# Mutating a minibinder against an acetyltransferase

The binder covers the N-terminal strand of a Terrabacteria group acetyltransferase, along with a neighbouring helix and the loop leading into it. No experiments lie behind what follows: the structures and the effects on binding are all computed.

Target sequence: MSIVISYTTDIGDLAVDDLAGFFVGWPKPPSAAQHLAVLRGSYRVVIARAEGQVAGFVNMISDGVLTAFIPWLEVRPEYQGQGMGTELMRRIVAEASHLYSIDLTCDESLRPYYERLGMAALTGMGLRNRDACG

Starting binder, 67 residues: DEDEALREALRAALRLAHKRASDPSDGSDATTTFVYVGKDGDTPYTVTARIRQDGNDVTIELTIERN

Predicted complex (target, then binder):
């Protein structure tokens, strides 16, 4: 049995159909077209593929000078628990070694995961417009 | 059973390959081979991970064969 996994940063060949089925469990998920637009507008992206199919992604927004934020890290359910999310994070953090800060927000249940990656917990404030998705 | 042992072998192989891929390399292929023995020790698998790095891109090919 063989399986091929790849991690790439070039998204020029991504299409809407490659991105179907992400954001599992969201009450009002972004459309696949919105998803593609988010990736294309990002400072950096890492795409994980399994057998040629997109299996996970992580994106970063940044001023390119001092600060970055990681809004989304997603791994399809069938590939969760196998280290793909951690590899995506390690690779996107490496893309920003020249920046002062890389921040994200997460549910409290994920705090230990990000602490194991070397991140420190901070106080965050959020404002959400859920009608913008869809 | 045998399907469950194969899935466990795949998970172990992916975790090892991801650890190996996080190490810097000069773009040479890296190959590692190990034997995975299932939870009960009954069904050994030979796992080969071939890792190719090309700049910021990485490809991991896993081959899992029952002994």
């Amino acid at each position: 049995m063989s399986i091929v996994i790849s991690y790439t940063t070039d998204i020029g060949d991504l299409a809407v159909d490659d991105l179907a089925g992400f954001f599992v469990g969201w009450p009002k998920p972004p459309s696949a077209a919105q998803h593609l637009a988010v990736l294309r507008g990002s400072y950096r992206v890492v795409i994980a593929r399994a057998e040629g199919q997109v299996a996970g992604f992580v994106n970063m927004i940044s001023d390119g000078v001092l600060t970055a934020f990681i809004p989304w890290l997603e791994v399809r359910p069938e590939y969760q628990g196998q280290g793909m999310g951690t590899e995506l994070m390690r690779r996107i953090v490496a893309e920003a070694s020249h920046l002062y800060s890389i921040d994200l927000t997460c549910d409290e249940s994920l705090r230990p995961y990000y602490e194991r990656l070397g991140m420190a917990a901070l106080t965050g404030m959020g404002l959400r417009n859920r009608d913008a998705c869809g | 059973d045998e399907d469950e042992a194969l899935r466990e072998a795949l998970r172990a192989a992916l975790r090892l390959a991801h650890k190996r891929a996080s190490d810097p390399s000069d773009g040479s292929d890296a190959t590692t081979t190990f034997v995975y023995v299932g939870k009960d020790g009954d069904t050994p698998y030979t796992v080969t991970a071939r890792i190719r790095q090309d700049g910021n891109d990485v490809t991991i090919e896993l081959t899992i064969e029952r002994n």

The binder's third strand pairs with the target's strand through backbone hydrogen bonds to target Met1, Ile3, Ile5 and Tyr7. Its first helix lies across target Gln82, Glu87 and Arg90. Each step mutates the current lead, the best design so far. Residues belong to the binder unless marked as the target's.

## Step 1: T59S+L62Q+T63I+I64N

How would you characterise the impact of T59S+L62Q+T63I+I64N on the bound state?

Result: It is predicted to be greatly destabilised. Leu62 and Ile64 pair with target Ile3 and Met1, and Thr63 hydrogen-bonds to target Ser2, but the variant cannot be placed reliably. Making two hydrophobic strand residues polar may undermine the packing that supports this pairing.

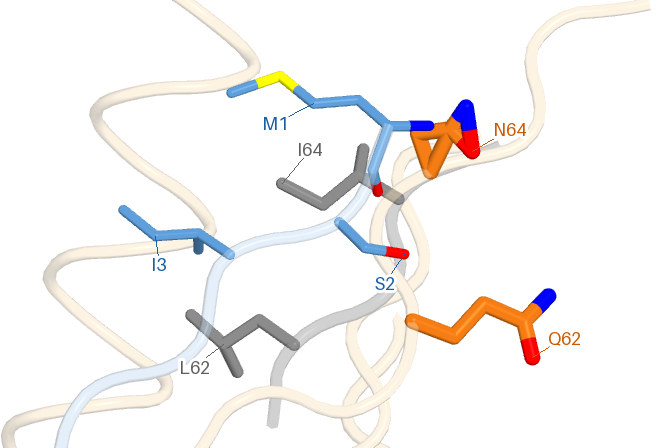
L62Q and I64N overlaid on the earlier pose near target Met1, Ser2 and Ile3, with old side chains gray, new ones orange and target residues blue. Dashes in these pictures mark polar contacts in a single prediction; the description keeps to bonds found in a majority of the models.

## Step 2: R11V+I60R+T63S

What's the likely effect of R11V+I60R+T63S?

Result: Likely a large loss in predicted binding, with no dependable pose. In the lead, Arg11 rests against target Gln82 and Ile60 pairs with target Ile5. A charged arginine in the middle of the paired strand is a plausible cause, though it is not tested alone.

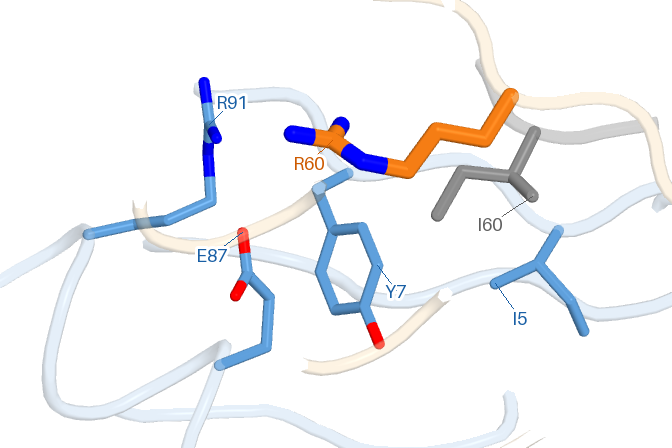
I60R overlaid on the earlier pose, with target Ile5, Tyr7, Glu87 and Arg91.

## Step 3: L6E+V58A+L62I+T63P

Is predicted binding increased, decreased or unchanged by L6E+V58A+L62I+T63P?

Result: Sharply decreased. Leu6, Val58 and Leu62 touch target Met1, Tyr7 and Ile3 respectively, while their replacements' contacts are uncertain. Proline lacks an amide hydrogen and restricts the backbone, so Pro63 may distort the pairing strand.

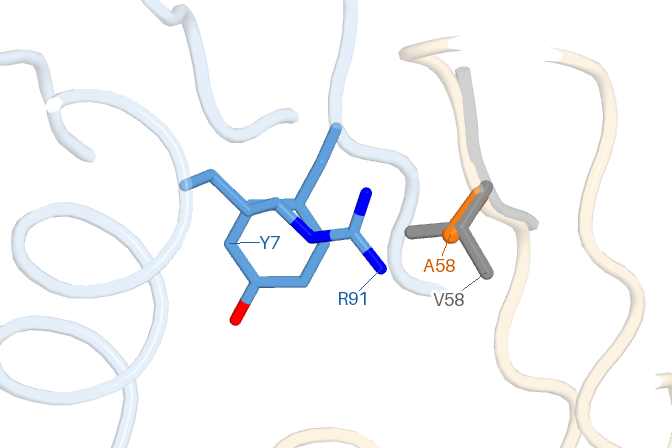
V58A beside target Tyr7 and Arg91.

## Step 4: L14N+H18M+L62Y

Does L14N+H18M+L62Y leave the target bound more firmly than the current lead does?

Result: No, less firmly by prediction, and no clear pose emerges. Leu14 touches target Gln82, while His18 hydrogen-bonds to that residue's backbone and to target Tyr7. Methionine cannot reproduce those bonds, although polar Asn14 or bulky Tyr62 could also contribute.

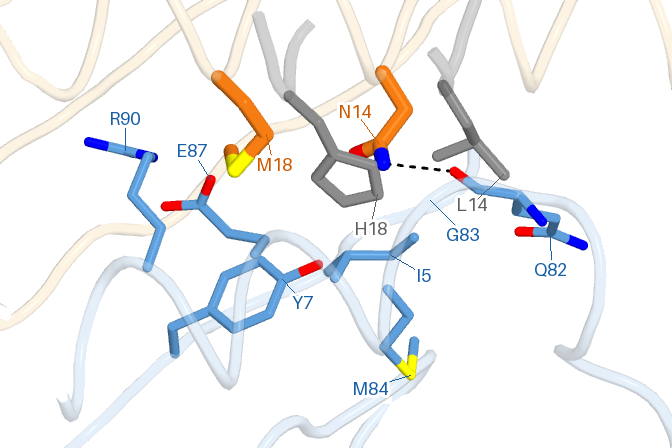
H18M and L14N near target Ile5, Tyr7, Gln82 and Glu87.

## Step 5: R15M+S22N+D57E+E61D

What does R15M+S22N+D57E+E61D do to the bound state?

Result: The modelled bound state is strongly destabilised. Arg15 and Asp57 hydrogen-bond to the backbone of target Gly81 and Thr9, while Ser22 and Glu61 touch target Arg90 and Val4. With no trustworthy pose for the variant, the contacts cannot identify the cause.

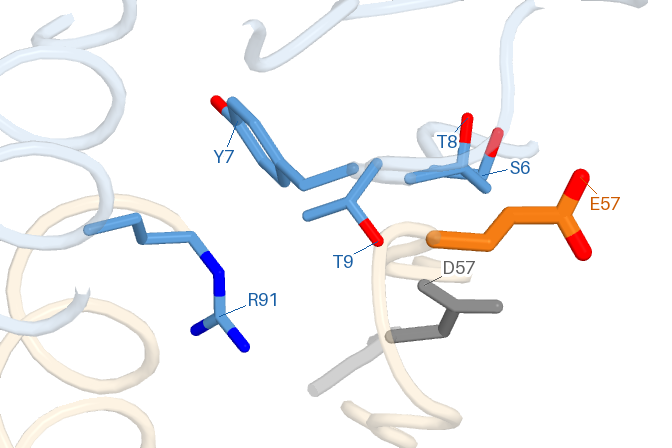
D57E overlaid on the earlier pose, near target Thr8, Thr9 and Arg91.

## Step 6: L14I+V58A+L62I

What's the likely effect of L14I+V58A+L62I?

Result: Likely a gain in predicted binding, and this becomes the current lead. Ile14 keeps leucine's contact with target Gln82 and also reaches target Ile3 and Ile5. Ala58 gives up packing against target Tyr7 and Arg91 but retains its backbone bond, and Ile62 preserves leucine's contacts. Elsewhere, Leu10 meets target Met1, Asp57 adds a bond to target Thr9, and Arg15 loses its bond to target Gly81.

Better coverage of the target's hydrophobic isoleucines may explain the gain. V58A and L62I also appear in step 3, shifting suspicion there towards L6E or T63P.

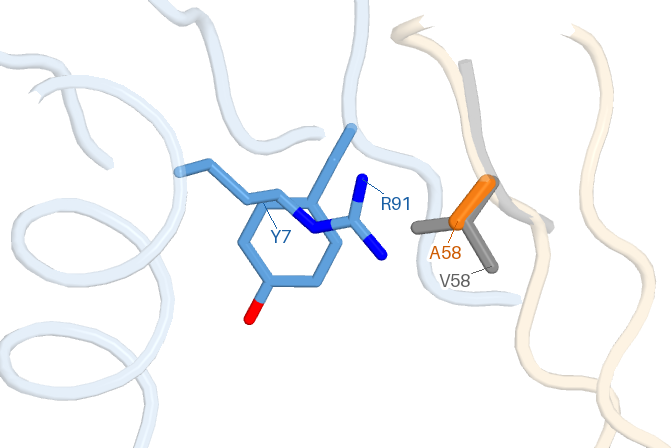
V58A with target Tyr7 and Arg91.

## Step 7: H18Q+N56Y+T59Y+I62A

Would you classify predicted binding after H18Q+N56Y+T59Y+I62A as increased, decreased or unchanged?

Result: Greatly decreased. Gln18 keeps the hydrogen bond to target Tyr7 but loses histidine's contacts with target Gln82 and Gly83. Ala62 no longer packs against target Ile3, and Tyr56 trades a hydrogen bond to target Glu95 for packing. New contacts from Tyr59 to target Ser6 and Thr8 apparently cannot compensate.

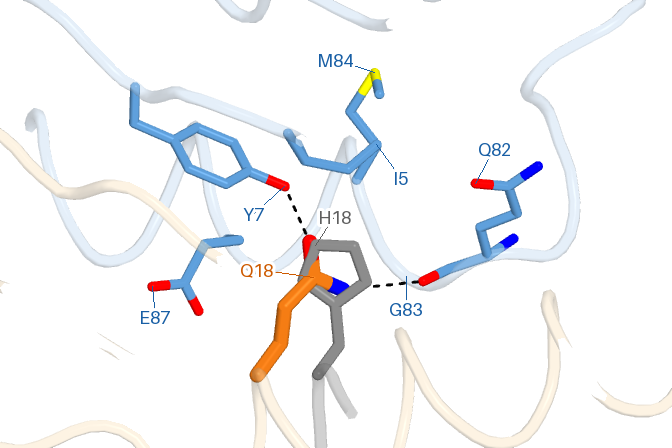
H18Q among target Tyr7, Gln82, Gly83 and Glu87.

## Step 8: A21L+N56K

Is the target held more firmly with A21L+N56K than by the current lead?

Result: Yes, more firmly by prediction, and both mutations join the lead. Ala21 only grazes target Arg90, whereas Leu21 lies against target Tyr7 and Glu87, its backbone bonding to that arginine. Lys56 turns asparagine's hydrogen bond with target Glu95 into a salt bridge and touches target Thr9. Added packing and charge pairing seem to outweigh the nearby positive charge of target Arg44 and the loss of Asp57's bonds to target Thr9.

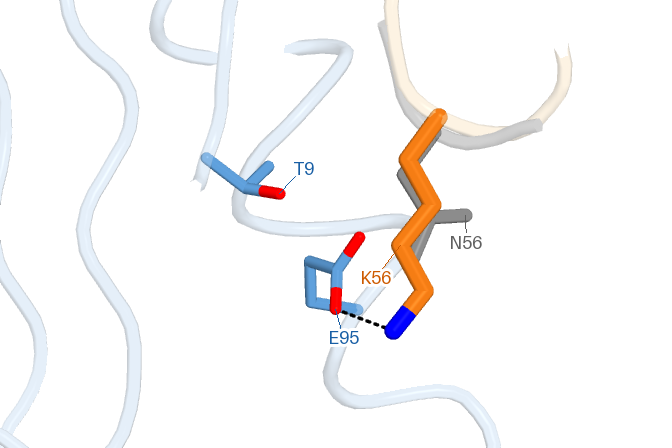
N56K with target Thr9 and Glu95.

## Step 9: A58Y+T59V+I62H+I64F

How would you characterise the impact of A58Y+T59V+I62H+I64F on the bound state?

Result: It is predicted to be severely destabilised, with no reliable placement. Ala58, Ile62 and Ile64 all pair with the target's backbone. Large rings at these positions may crowd the junction between the strands.

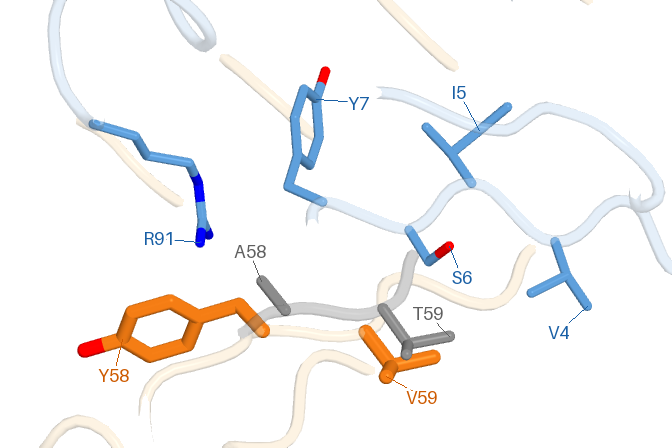
A58Y and T59V near target Ile5, Ser6, Tyr7 and Arg91.

## Step 10: L6I+K56T+I60Q+E61D

What effect would you expect from L6I+K56T+I60Q+E61D?

Result: A loss in predicted binding. Thr56 gains a hydrogen bond to target Thr9 but forfeits the salt bridge to target Glu95. Ile6, Gln60 and Asp61 retain their predecessors' contacts. The missing charge pair may be responsible, as may a polar side chain opposite target Ile5.

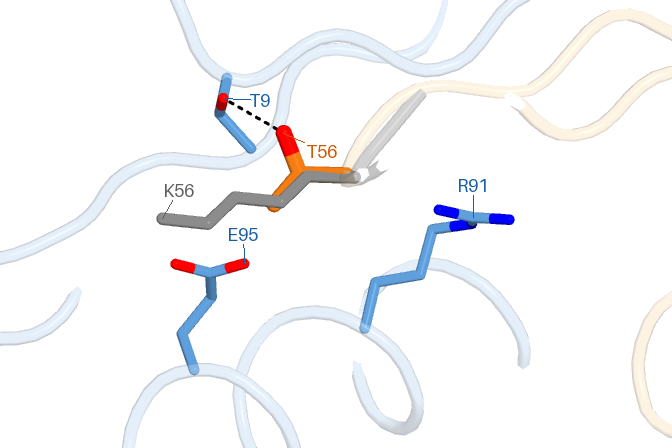
K56T with target Thr9, Arg91 and Glu95.

## Step 11: Q53E+D57E+E61R+T63D

Does Q53E+D57E+E61R+T63D leave predicted binding increased, decreased or unchanged?

Result: Essentially unchanged, so the lead stays. Unlike glutamine, Glu53 forms salt bridges with target Arg90 and Arg91, and Asp63 gains a bond to target Ser2. Glu57 and Arg61 keep the existing contacts. Leu21 loses its bond to target Arg90 and Lys56 its contact with target Thr9, perhaps offsetting the gains. Exposed salt bridges also often add little.

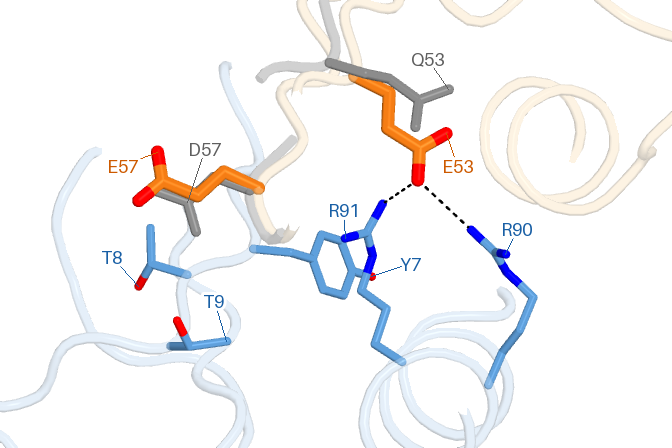
D57E and Q53E near target Thr8, Arg90 and Arg91.

## Step 12: L6E+S22A+D57E

Would L6E+S22A+D57E hold the target more firmly than the current lead does?

Result: No, about as firmly by prediction, and the lead is retained. Glu6 still touches target Met1 and Glu57 target Thr8, while Ala22, like serine, only brushes the target's helix. Lys56 moves away from target Thr9 and Arg44. Tolerance of L6E here makes proline the likeliest culprit in step 3.

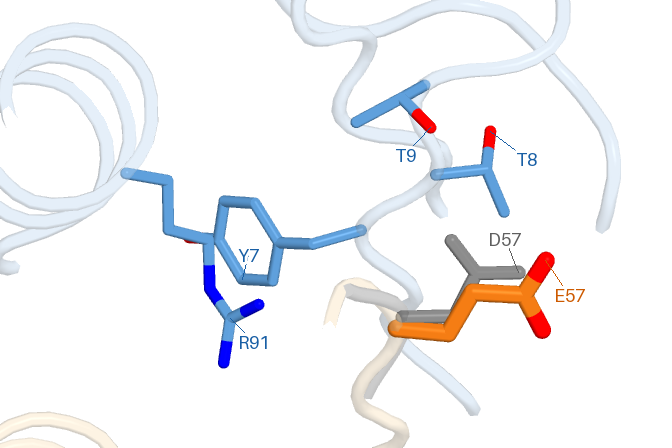
D57E with target Tyr7, Thr8, Thr9 and Arg91.

## Step 13: A5D+D57E+E61R

How does A5D+D57E+E61R affect the bound state?

Result: The computed bound state is heavily destabilised, and its pose is uncertain. The contacts do not explain this: Ala5 has no steady target contact, and the other mutations, beside target Thr8 and Val4, are tolerated in step 11. Aspartate might unsettle the already acidic start of the binder's helix.

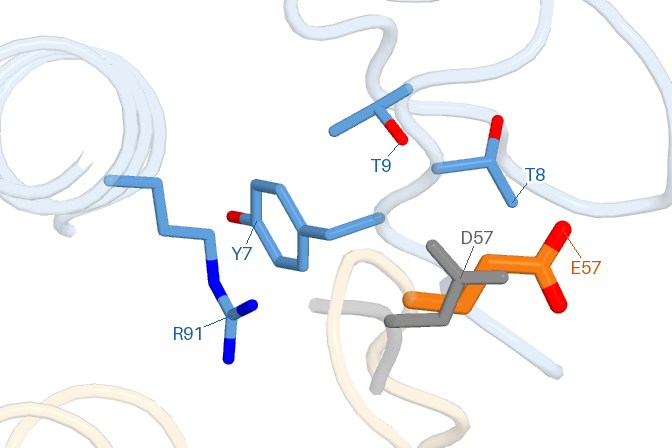
D57E overlaid on the earlier pose, beside target Tyr7, Thr8, Thr9 and Arg91.

## Step 14: I14Q+S22Y+I64S

What's the likely effect of I14Q+S22Y+I64S?

Result: Likely a large loss in predicted binding. Gln14 exchanges packing against target Ile5 and Gln82 for hydrogen bonds to target Tyr7 and Met84. His18 loses its packing against target Tyr7 and its bond to target Gln82. Tyr22 reaches target Arg90, Ser64 stays paired, and Arg11 and Asp57 gain hydrogen bonds, yet these additions seem a poor substitute for the central packing.

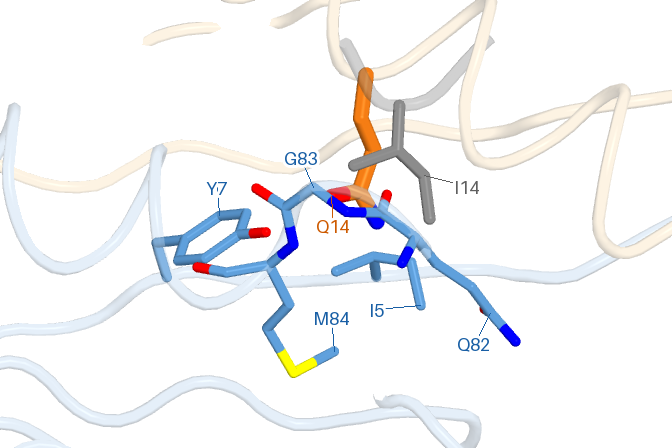
I14Q with the old binder overlaid on the new pose, near target Ile5, Tyr7, Gln82 and Met84.

## Step 15: H18I+D57M+E61Q

Is predicted binding increased, decreased or unchanged by H18I+D57M+E61Q?

Result: Steeply decreased, with no convincing pose. Isoleucine cannot make His18's hydrogen bonds to target Tyr7 and Gln82. Since positions 57 and 61 accept other residues in step 11, losing histidine is the leading suspect.

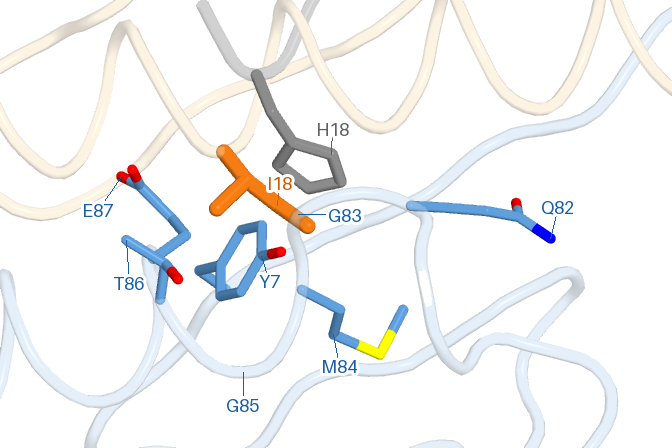
H18I overlaid on the earlier pose, among target Tyr7, Gln82, Met84 and Glu87.

## Step 16: S22A+D54E+T63D+I64V

Does S22A+D54E+T63D+I64V leave the target bound more firmly than the current lead does?

Result: Yes, more firmly by prediction, making this the new lead. Ala22 settles against target Arg90, which serine only skims, and Val64 keeps the backbone bond to target Met1. Glu54 and Asp63 make little or no contact. Arg7 now reaches target Met1, and Ile14 packs against target Ile3 as Ile62 ceases to. Subtle repacking may explain the gain, but no single mutation can claim it, and S22A also appears in the neutral step 12.

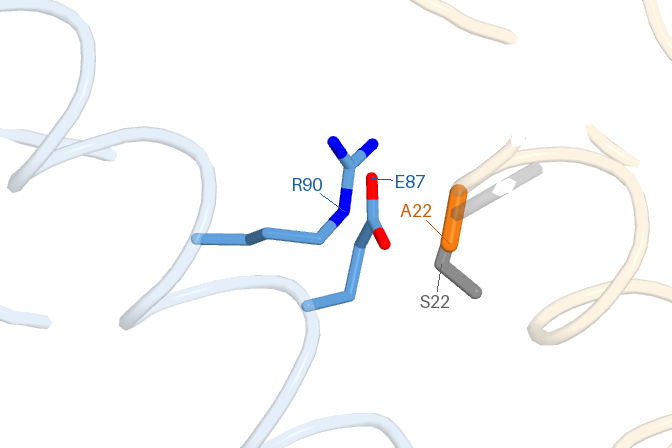
S22A beside target Glu87 and Arg90.

## The overall best design

The best design carries L14I+A21L+S22A+D54E+N56K+V58A+L62I+T63D+I64V, from steps 6, 8 and 16. It is predicted to bind far better than the start, with a confidently modelled interface.

Final sequence: DEDEALREALRAAIRLAHKRLADPSDGSDATTTFVYVGKDGDTPYTVTARIRQEGKDATIEIDVERN

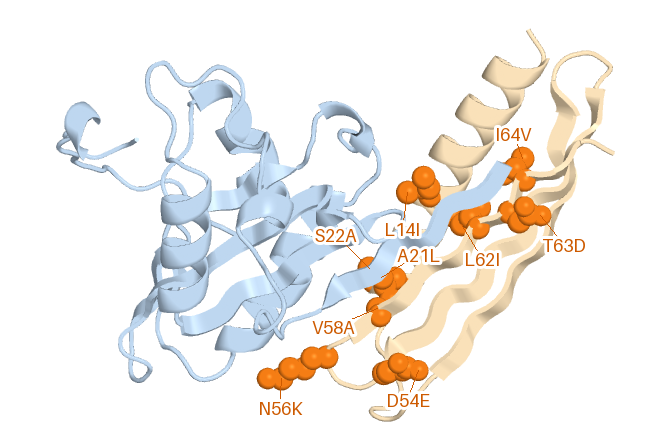
The final complex, with the target pale blue, the binder pale orange and side chains that differ from the start as orange spheres.

## What this target wants from a binder

The predictions favor a strand whose positions 58, 60, 62 and 64 pair with target Tyr7, Ile5, Ile3 and Met1. Aliphatic side chains suit it: alanine suffices at 58, with isoleucine at 60 and 62 and valine or isoleucine at 64.

On the helix, they favor isoleucine at 14 over target Ile3 and Ile5, histidine at 18 bridging target Tyr7 and the Gln82 backbone, and leucine at 21 against target Tyr7 and Glu87. In the loop, lysine at 56 complements target Glu95. Positions 6, 57 and 61 appear more tolerant, depending on what changes with them.

The predictions disfavor replacing His18, making position 14 polar, putting proline in the pairing strand, or placing polar or bulky aromatic residues at its paired positions. Because mutations are tested in groups, each of these preferences remains an inference.